# Side-chain edits in a minibinder against a Ferroglobus HEPN domain protein

The target is a HEPN domain protein from Ferroglobus.

Target sequence: MLAEEVERLRRRARSFLEAAEERLRAGSYDISCFLAEQAVQLYLKSVILEFSGEVPRTHSIRKLLSIMSNLLNVEFDFDRKELVFLEDAYIKARYLSSEYSEEDAKNAIATARRLMSVVDRARKEKS

Starting binder: QESRSELEEELVAAQALLEVARDMLDEVSANGDDERSEDLKEALRELIDDLIDEKQYLARKLR

Here is the predicted structure of the unmutated complex.
Amino acid sequence: MLAEEVERLRRRARSFLEAAEERLRAGSYDISCFLAEQAVQLYLKSVILEFSGEVPRTHSIRKLLSIMSNLLNVEFDFDRKELVFLEDAYIKARYLSSEYSEEDAKNAIATARRLMSVVDRARKEKS
Amino acid sequence: QESRSELEEELVAAQALLEVARDMLDEVSANGDDERSEDLKEALRELIDDLIDEKQYLARKLR
Repeated sequence: MLAEEVERLRRRARSFLEAAEERLRAGSYDISCFLAEQAVQLYLKSVILEFSGEVPRTHSIRKLLSIMSNLLNVEFDFDRKELVFLEDAYIKARYLSSEYSEEDAKNAIATARRLMSVVDRARKEKS
Repeated sequence: QESRSELEEELVAAQALLEVARDMLDEVSANGDDERSEDLKEALRELIDDLIDEKQYLARKLR
């Protein structure tokens, strides 16, 4: 039950990240950034669910990282500007859909991959 | 415990995310029907359902 829900969230996170890459290739940069942001949120929520048994209601990546840092007793050293950029992506994608560039989408995907990789390594070391 | 201002910010964020998720589901539904498209559609539908529930929860807390 819990393990199945954790894996379902992780599969969805991977699906969103893969779709972000497909949207980048298709030139849909705002959608690509949004999907990269959602991949990170779902992945972080899956780790928090795994270690706490609860899924947080917040959409803030920085708040999710703070919760997870406390759960894993690990400090993460992510660039705040990259986190803010990613956090803003879903609002700006809706509100200012033509403002994202190819470079923005590439950077969002790269940040999402690195963040998920660092967190994945940390959770495996604690499990 | 969240303040009223924090709850209002979360409600605005949930509404914005819901609007984007619905637009994306429409776009994905119009453009593909392979297995990967179905996984993404399912993920988007579940996100939409969760956001509707979240909005209802937040609205009750703000009354």

Every structure and binding outcome described here comes from computation, not from measurement.

## Binder helix 1 and the target's F16–F34 surface

Step 1. The E19R mutant looks like a wash in predicted binding. Binder E19, on helix 1, forms a salt bridge with target R94, whereas arginine finds no lasting partner. Contacts from binder R36 to target E18 and binder L40 to target F16 also lapse. These interactions appear dispensable, and the starting design remains the running best.

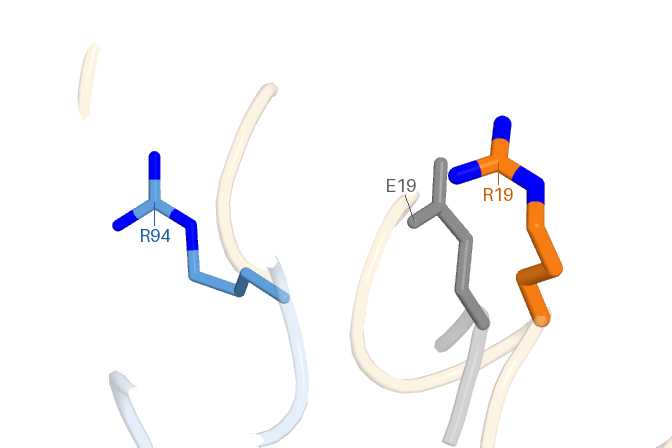
Binder edit E19R beside target R94, with the old side chain gray, the new one orange and target residues blue. Only one of the repeated predictions is pictured each time, with dashes for its possible hydrogen bonds; only those that persist from model to model count as bonds in the text.

Step 2. When A14V/E19Y is applied, predicted binding stays about level. On helix 1, V14 only grazes target H59, as alanine does. Y19 gives up the salt bridge to target R94 without replacing it, while binder E10 gains a hydrogen bond to target H59. The bridge from position 19 again seems to matter little, and neither edit is kept.

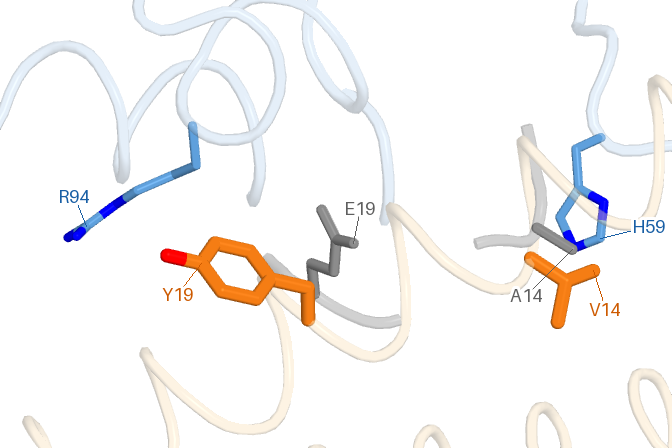
Binder edits A14V/E19Y with target H59 and R94.

Step 3. The predicted effect of L47I on binding is strongly favorable. Binder L47, on helix 2, only brushes target Q38, but I47 rests against target F16, F34 and Q38. Isoleucine has the same volume as leucine and branches closer to the backbone, a shape that may suit this largely aromatic surface better. Elsewhere, binder A21 meets target F34, and binder E2 and E10 form salt bridges with target K63. Binder R36 loses target E18, and binder L40 leaves target F16 and A19. L47I is carried forward into the running best.

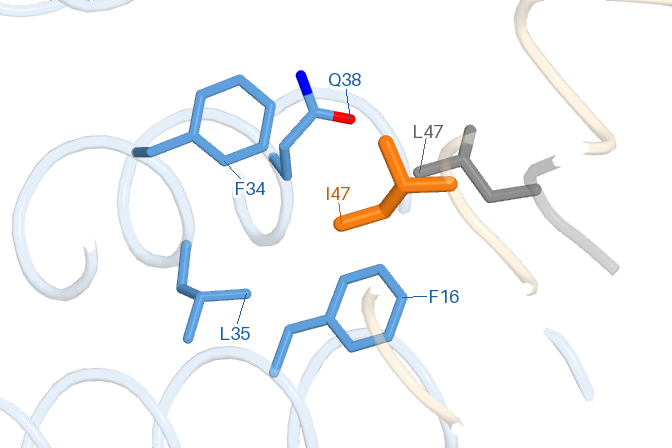
Binder edit L47I among target F16, F34, L35 and Q38.

Step 4. The V20I mutant looks like a large setback in the model. Binder V20, on helix 1, lies against target F34 and R94. With isoleucine there, the binder cannot be placed reliably on the target, so there are no new contacts to interpret. The extra carbon may be hard to accommodate in this sequence background, and the edit is dropped.

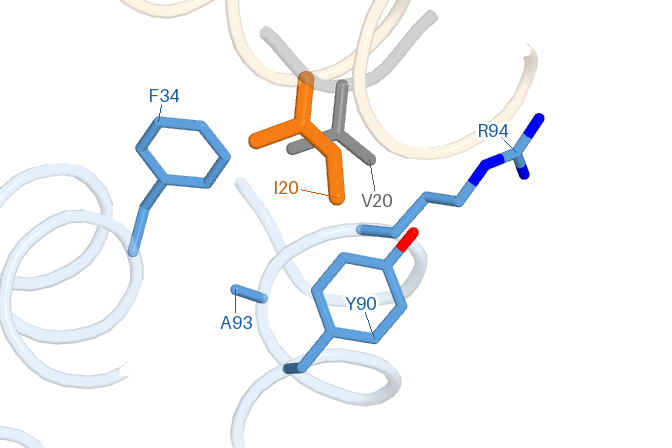
Binder edit V20I near target F34, Y90, A93 and R94.

## The binder flanks facing target R12, R23 and R94

Step 5. When E46S is applied, binding is expected to strengthen. Binder E46, on helix 2, lies along target R12 and forms a salt bridge with it; S46 makes a hydrogen bond to the same arginine. Binder E10 also settles against target T58, while binder A13 leaves target H59. A short polar side chain may satisfy R12 while letting the helices sit more comfortably, though the contacts do not establish this. E46S joins L47I in the running best.

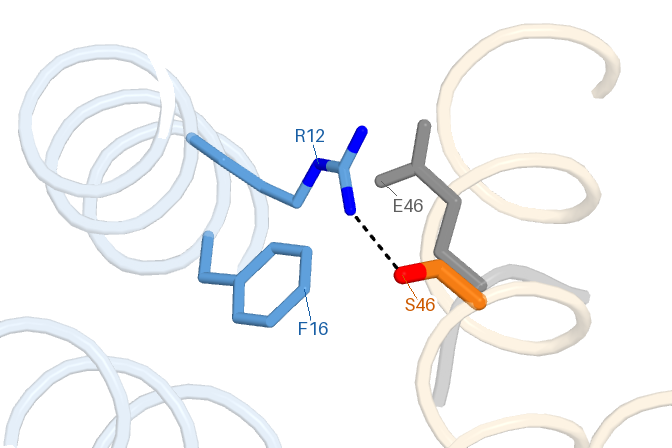
Binder edit E46S with target R12 and F16.

Step 6. The predicted effect of V20I, now on the E46S/L47I background, is strongly unfavorable for binding. Binder V20 here contacts target R94, and the isoleucine variant again yields no trustworthy arrangement of the complex. Serine at position 46 is therefore not enough to make the larger residue acceptable, and valine stays.

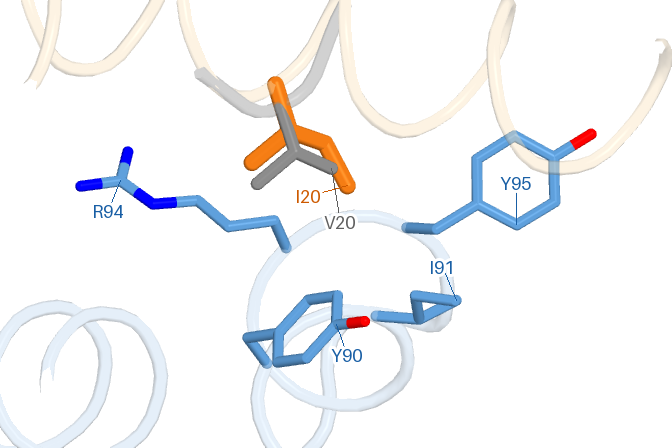
Binder edit V20I laid onto the earlier design's pose, with target Y90, I91, R94 and Y95.

Step 7. The L40E mutant looks much weaker in the prediction. Binder L40, on helix 2, leans on target R23. Glutamate could in principle pair with that arginine, but the variant has no dependable binding geometry. Leucine may supply a nonpolar fit, against R23 or within the binder itself, that a charged group cannot reproduce. L40 is retained.

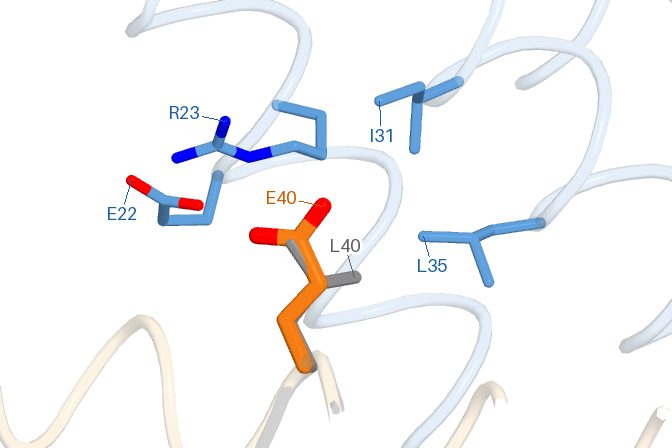
Binder edit L40E laid onto the earlier design's pose, with target E22, R23, I31 and L35.

Step 8. When D39K is applied, predicted binding strengthens. Neither aspartate nor lysine at this helix 2 position keeps a persistent contact with the target, so the contacts do not explain the gain. Lysine generally favors helices more than aspartate does, and it reduces the negative charge of an acidic binder; either could help indirectly. The running best becomes D39K/E46S/L47I.

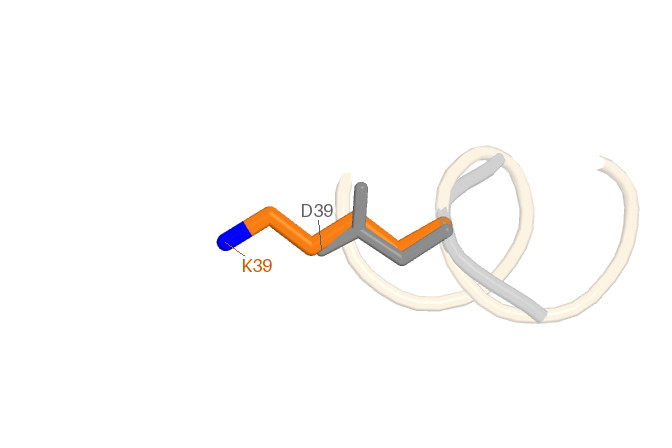
Binder edit D39K, with no target residue close enough to be drawn.

## The target's R57–H59 loop and the neighboring helices

Step 9. The predicted effect of A14I/D53S on binding is strongly unfavorable. On helix 1, I14 remains at the margin of target H59. On helix 2, D53 forms a salt bridge with target R57, and S53 loses it without finding another partner. Binder E10 trades its bridge to target K63 for a hydrogen bond to the target H59 backbone, and binder E54 leaves target T58 and pairs with target K45. The lost charge pairs are a plausible cause, but the two edits cannot be separated. Both are discarded.

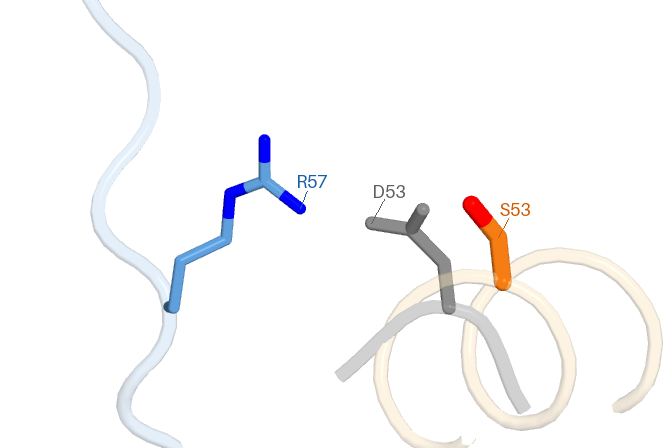
The binder's D53S edit beside target R57.

Step 10. The L17G mutant looks like a step backward in modelled binding. Binder L17, on helix 1, lies against target F34, H59 and Y90, whereas glycine only skims F34 and Y90. Binder E10 and the backbone of binder A13 gain hydrogen bonds to target H59 and Y90, respectively. However, binder L44 loses target F34, D53 its bridge to target R57, and E54 its contact with target T58. Removing the side chain probably leaves a gap and loosens the helix, so leucine stays.

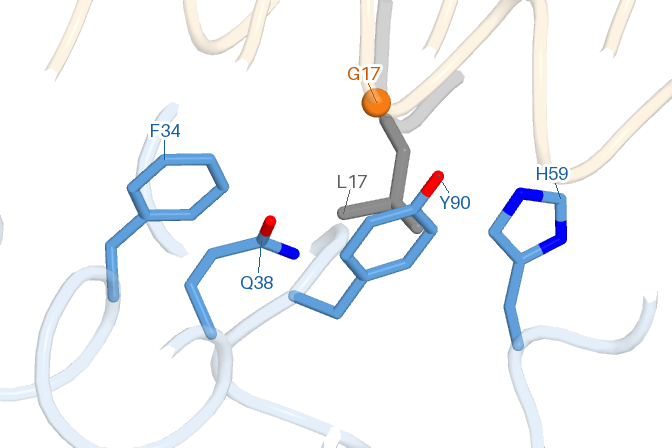
Binder edit L17G among target F34, Q38, H59 and Y90.

Step 11. When E10T is applied, binding is expected to weaken sharply. Binder E10, on helix 1, hydrogen-bonds to target T58 and forms a salt bridge with target K63. The threonine variant cannot be positioned with any certainty. Threonine is short and uncharged, which suggests that this site needs the reach of glutamate, its charge, or both. The edit is not kept.

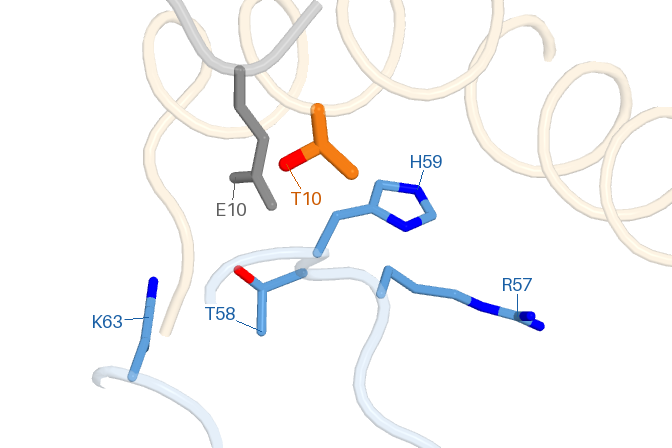
Binder edit E10T with target R57, T58, H59 and K63.

Step 12. The predicted effect of L40W is a large loss of binding. Leucine's contact with target R23 gives way to a complex too uncertain to interpret. Tryptophan is hydrophobic but much bulkier, so nonpolar character alone seems insufficient. Together with L40E, this points to a preference for a medium-sized aliphatic residue, and the running best is unchanged.

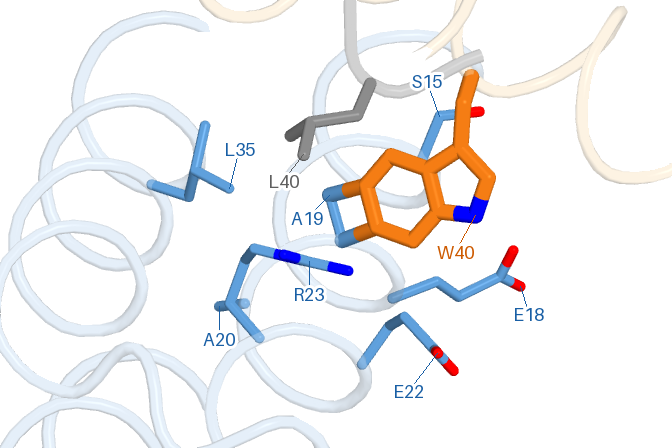
Binder edit L40W near target S15, E18, A19, A20, E22, R23 and L35.

Step 13. The V20I/E54D mutant looks like an improvement in predicted binding. On helix 1, position 20 shifts from target R94 to target Y90. On helix 2, E54 lies along target R57, T58 and H59 and hydrogen-bonds to H59. The shorter D54 gives up T58, keeps the rest and adds a salt bridge to target R57. Binder E10 gains a hydrogen bond to the target H59 backbone, binder M24 reaches target R94, and binder L17 leaves target F34 and Y90.

Aspartate may hold its charge at a better distance for R57, but neither edit can be credited alone. The contrast with steps 4 and 6 suggests that I20 depends on its background, which now includes both K39 and D54. Both edits enter the running best.

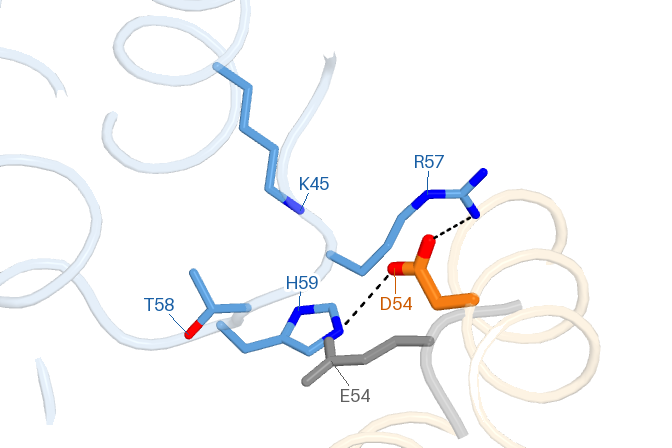
The binder's E54D edit with target K45, R57, T58 and H59.

Step 14. When A13K is applied, predicted binding should remain about the same. Binder A13, on helix 1, has no stable target contact, while K13 lies against target H59 and hydrogen-bonds to its backbone. Binder L17, M24 and R36 also pick up target Y90, D30 and E22, respectively. These additions bring no clear gain, perhaps because holding a flexible lysine in place has its own cost. Alanine is retained.

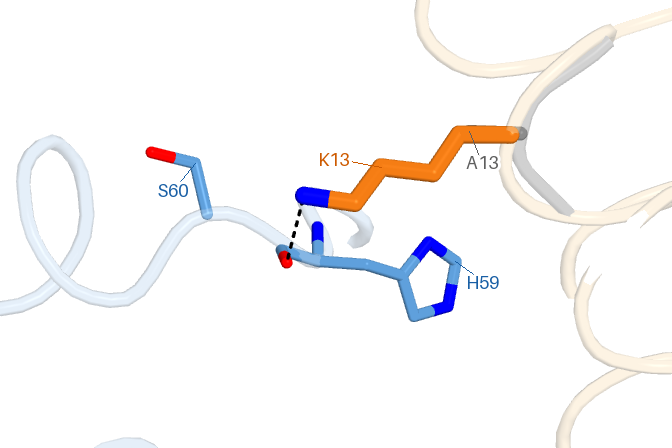
Binder edit A13K beside target H59 and S60.

## Around target F34 and Y90, and the end of binder helix 2

Step 15. The predicted effect of A16I on binding is neutral. Neither alanine nor isoleucine at this helix 1 position engages the target consistently. The added hydrophobic bulk appears tolerated but unused, and the edit is not carried forward.

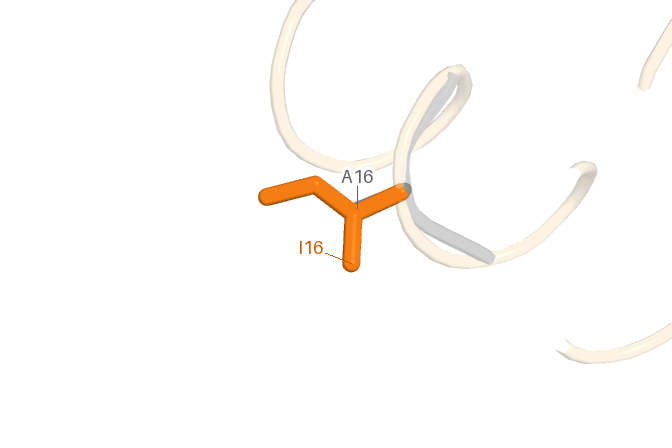
Binder edit A16I, with no target residue near enough to be shown.

Step 16. The M24I mutant looks far worse in the model. Binder M24, on helix 1, spans target I31, F34 and R94; I24 keeps I31 and F34 but exchanges R94 for Y90. Binder I20 gains target F34 and binder R36 gains target E22, while binder L44 loses target F34 and D54 no longer rests against target R57. Methionine's long, flexible chain probably follows this surface in a way that a stiff, branched residue cannot, with consequences extending to helix 2. M24 stays.

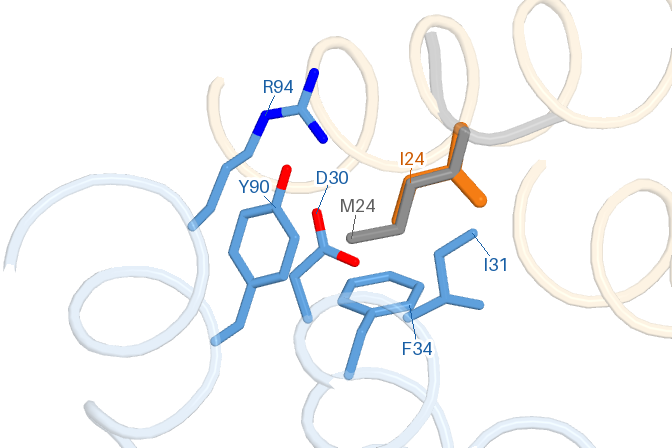
Binder edit M24I among target D30, I31, F34, Y90 and R94.

Step 17. When I47L is applied, binding is predicted to weaken greatly. Leucine here touches target F16, F34 and Q38, just as isoleucine does, so the local contacts do not explain the loss. The visible changes fall on helix 1. Binder L17 gains target F34 and Y90 and binder E19 pairs with target R94, but binder A21 loses target F34, and binder M24 and E27 lose target R94. In agreement with step 3, the shape at position 47 may govern how both helices sit. The reversion is rejected.

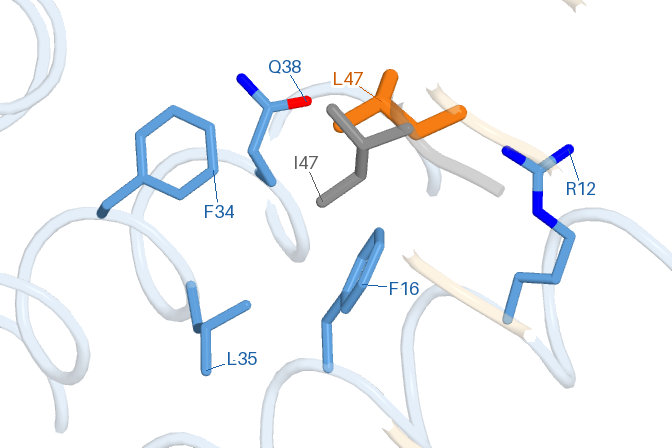
Binder edit I47L with target R12, F16, F34, L35 and Q38.

Step 18. The predicted effect of E19P/L58F is strongly unfavorable for binding. Position 19 makes no sustained target contact before or after, while F58, late in helix 2, reaches target R57, which L58 does not. Binder I20 moves from target Y90 to Y95, binder A21 loses target F34, and D54 no longer lies against target R57. New contacts from binder E10 to target H59 and binder L17 to target Y90 do not compensate. Proline may distort helix 1, or phenylalanine may crowd the target loop; the pair does not distinguish these possibilities. Neither edit is kept.

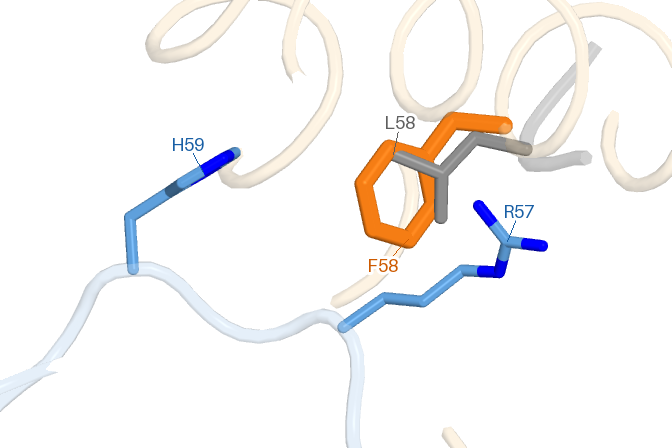
The binder's L58F edit beside target R57 and H59.

Step 19. The A16I/I47L mutant looks like a large step backward in predicted binding. I16 now meets target Y90 and Y95, whereas L47 keeps target F16 and Q38 but loses F34. Binder L17 and I20 gain target F34, and L17 also gains Y90, but the contacts from binder A21 to target F34 and binder M24 to target R94 lapse again. Since A16I alone is neutral and I47L alone is strongly unfavorable, the reversion is the likely cause. Both edits are dropped.

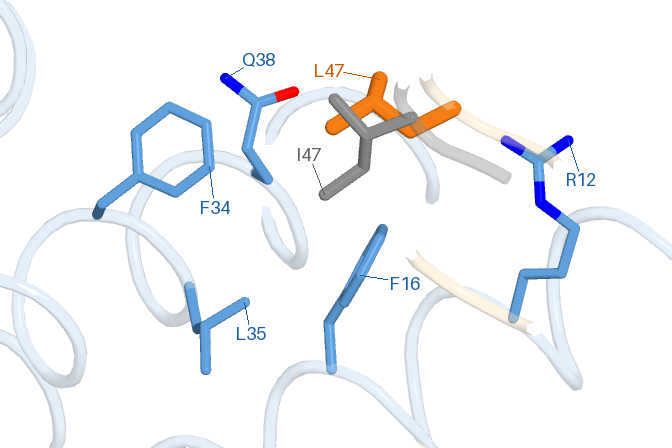
The binder's I47L edit among target R12, F16, F34, L35 and Q38.

## The interface as a whole

The overall best is the step 13 design, V20I/D39K/E46S/L47I/E54D. It is predicted to bind far better than the starting design, and its interface is modelled with confidence.

Final binder: QESRSELEEELVAAQALLEIARDMLDEVSANGDDERSEKLKEALRSIIDDLIDDKQYLARKLR

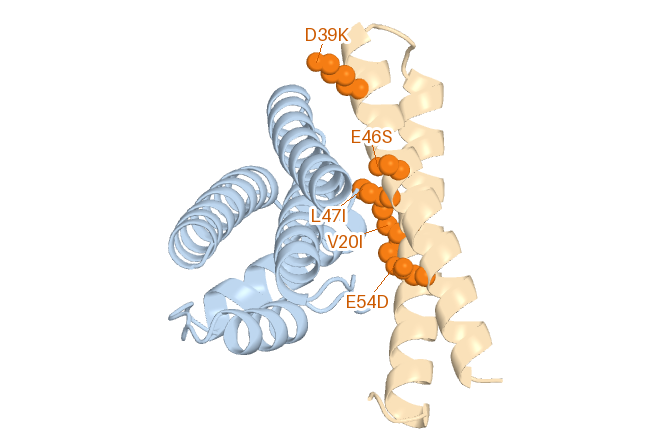
The whole final complex, with the target pale blue, the binder pale orange and side chains that differ from the start as orange spheres.

The predictions favor a nonpolar center of closely matched shape over target F16, I31 and F34. The clearest preferences are for isoleucine at binder position 47 and flexible methionine at 24, with binder A21, A43 and L44 completing that surface. Leucine is favored over glycine at 17, and over glutamate or tryptophan at 40, facing target R23. Binder I20 meets target Y90, but is favorable only in the design that also carries K39 and D54.

Around this center, the predictions favor acidic and polar partners for the target's basic residues. Binder E10 engages target T58, H59 and K63. Binder D53 and D54 pair with target R57, while binder Y57 lies against that arginine and L17 and L51 against target H59. Target R12 takes a hydrogen bond from binder S46 and a salt bridge from binder D50. Binder E27 pairs with target R94, although it sits near the like charge of target D30. Lysine is preferred to aspartate at binder position 39 despite making no steady contact.

The predictions argue against shortening and neutralizing binder E10, stripping the side chain from L17, adding charge or great bulk at 40, and treating similar-sized hydrophobic residues as interchangeable at 24 or 47. Removing the acid at 53 and placing proline in helix 1 are also suspect, though each is seen only alongside another edit. Longer side chains at binder positions 13 and 16 bring no predicted gain on their own, so the target appears to reward fit more than added contact.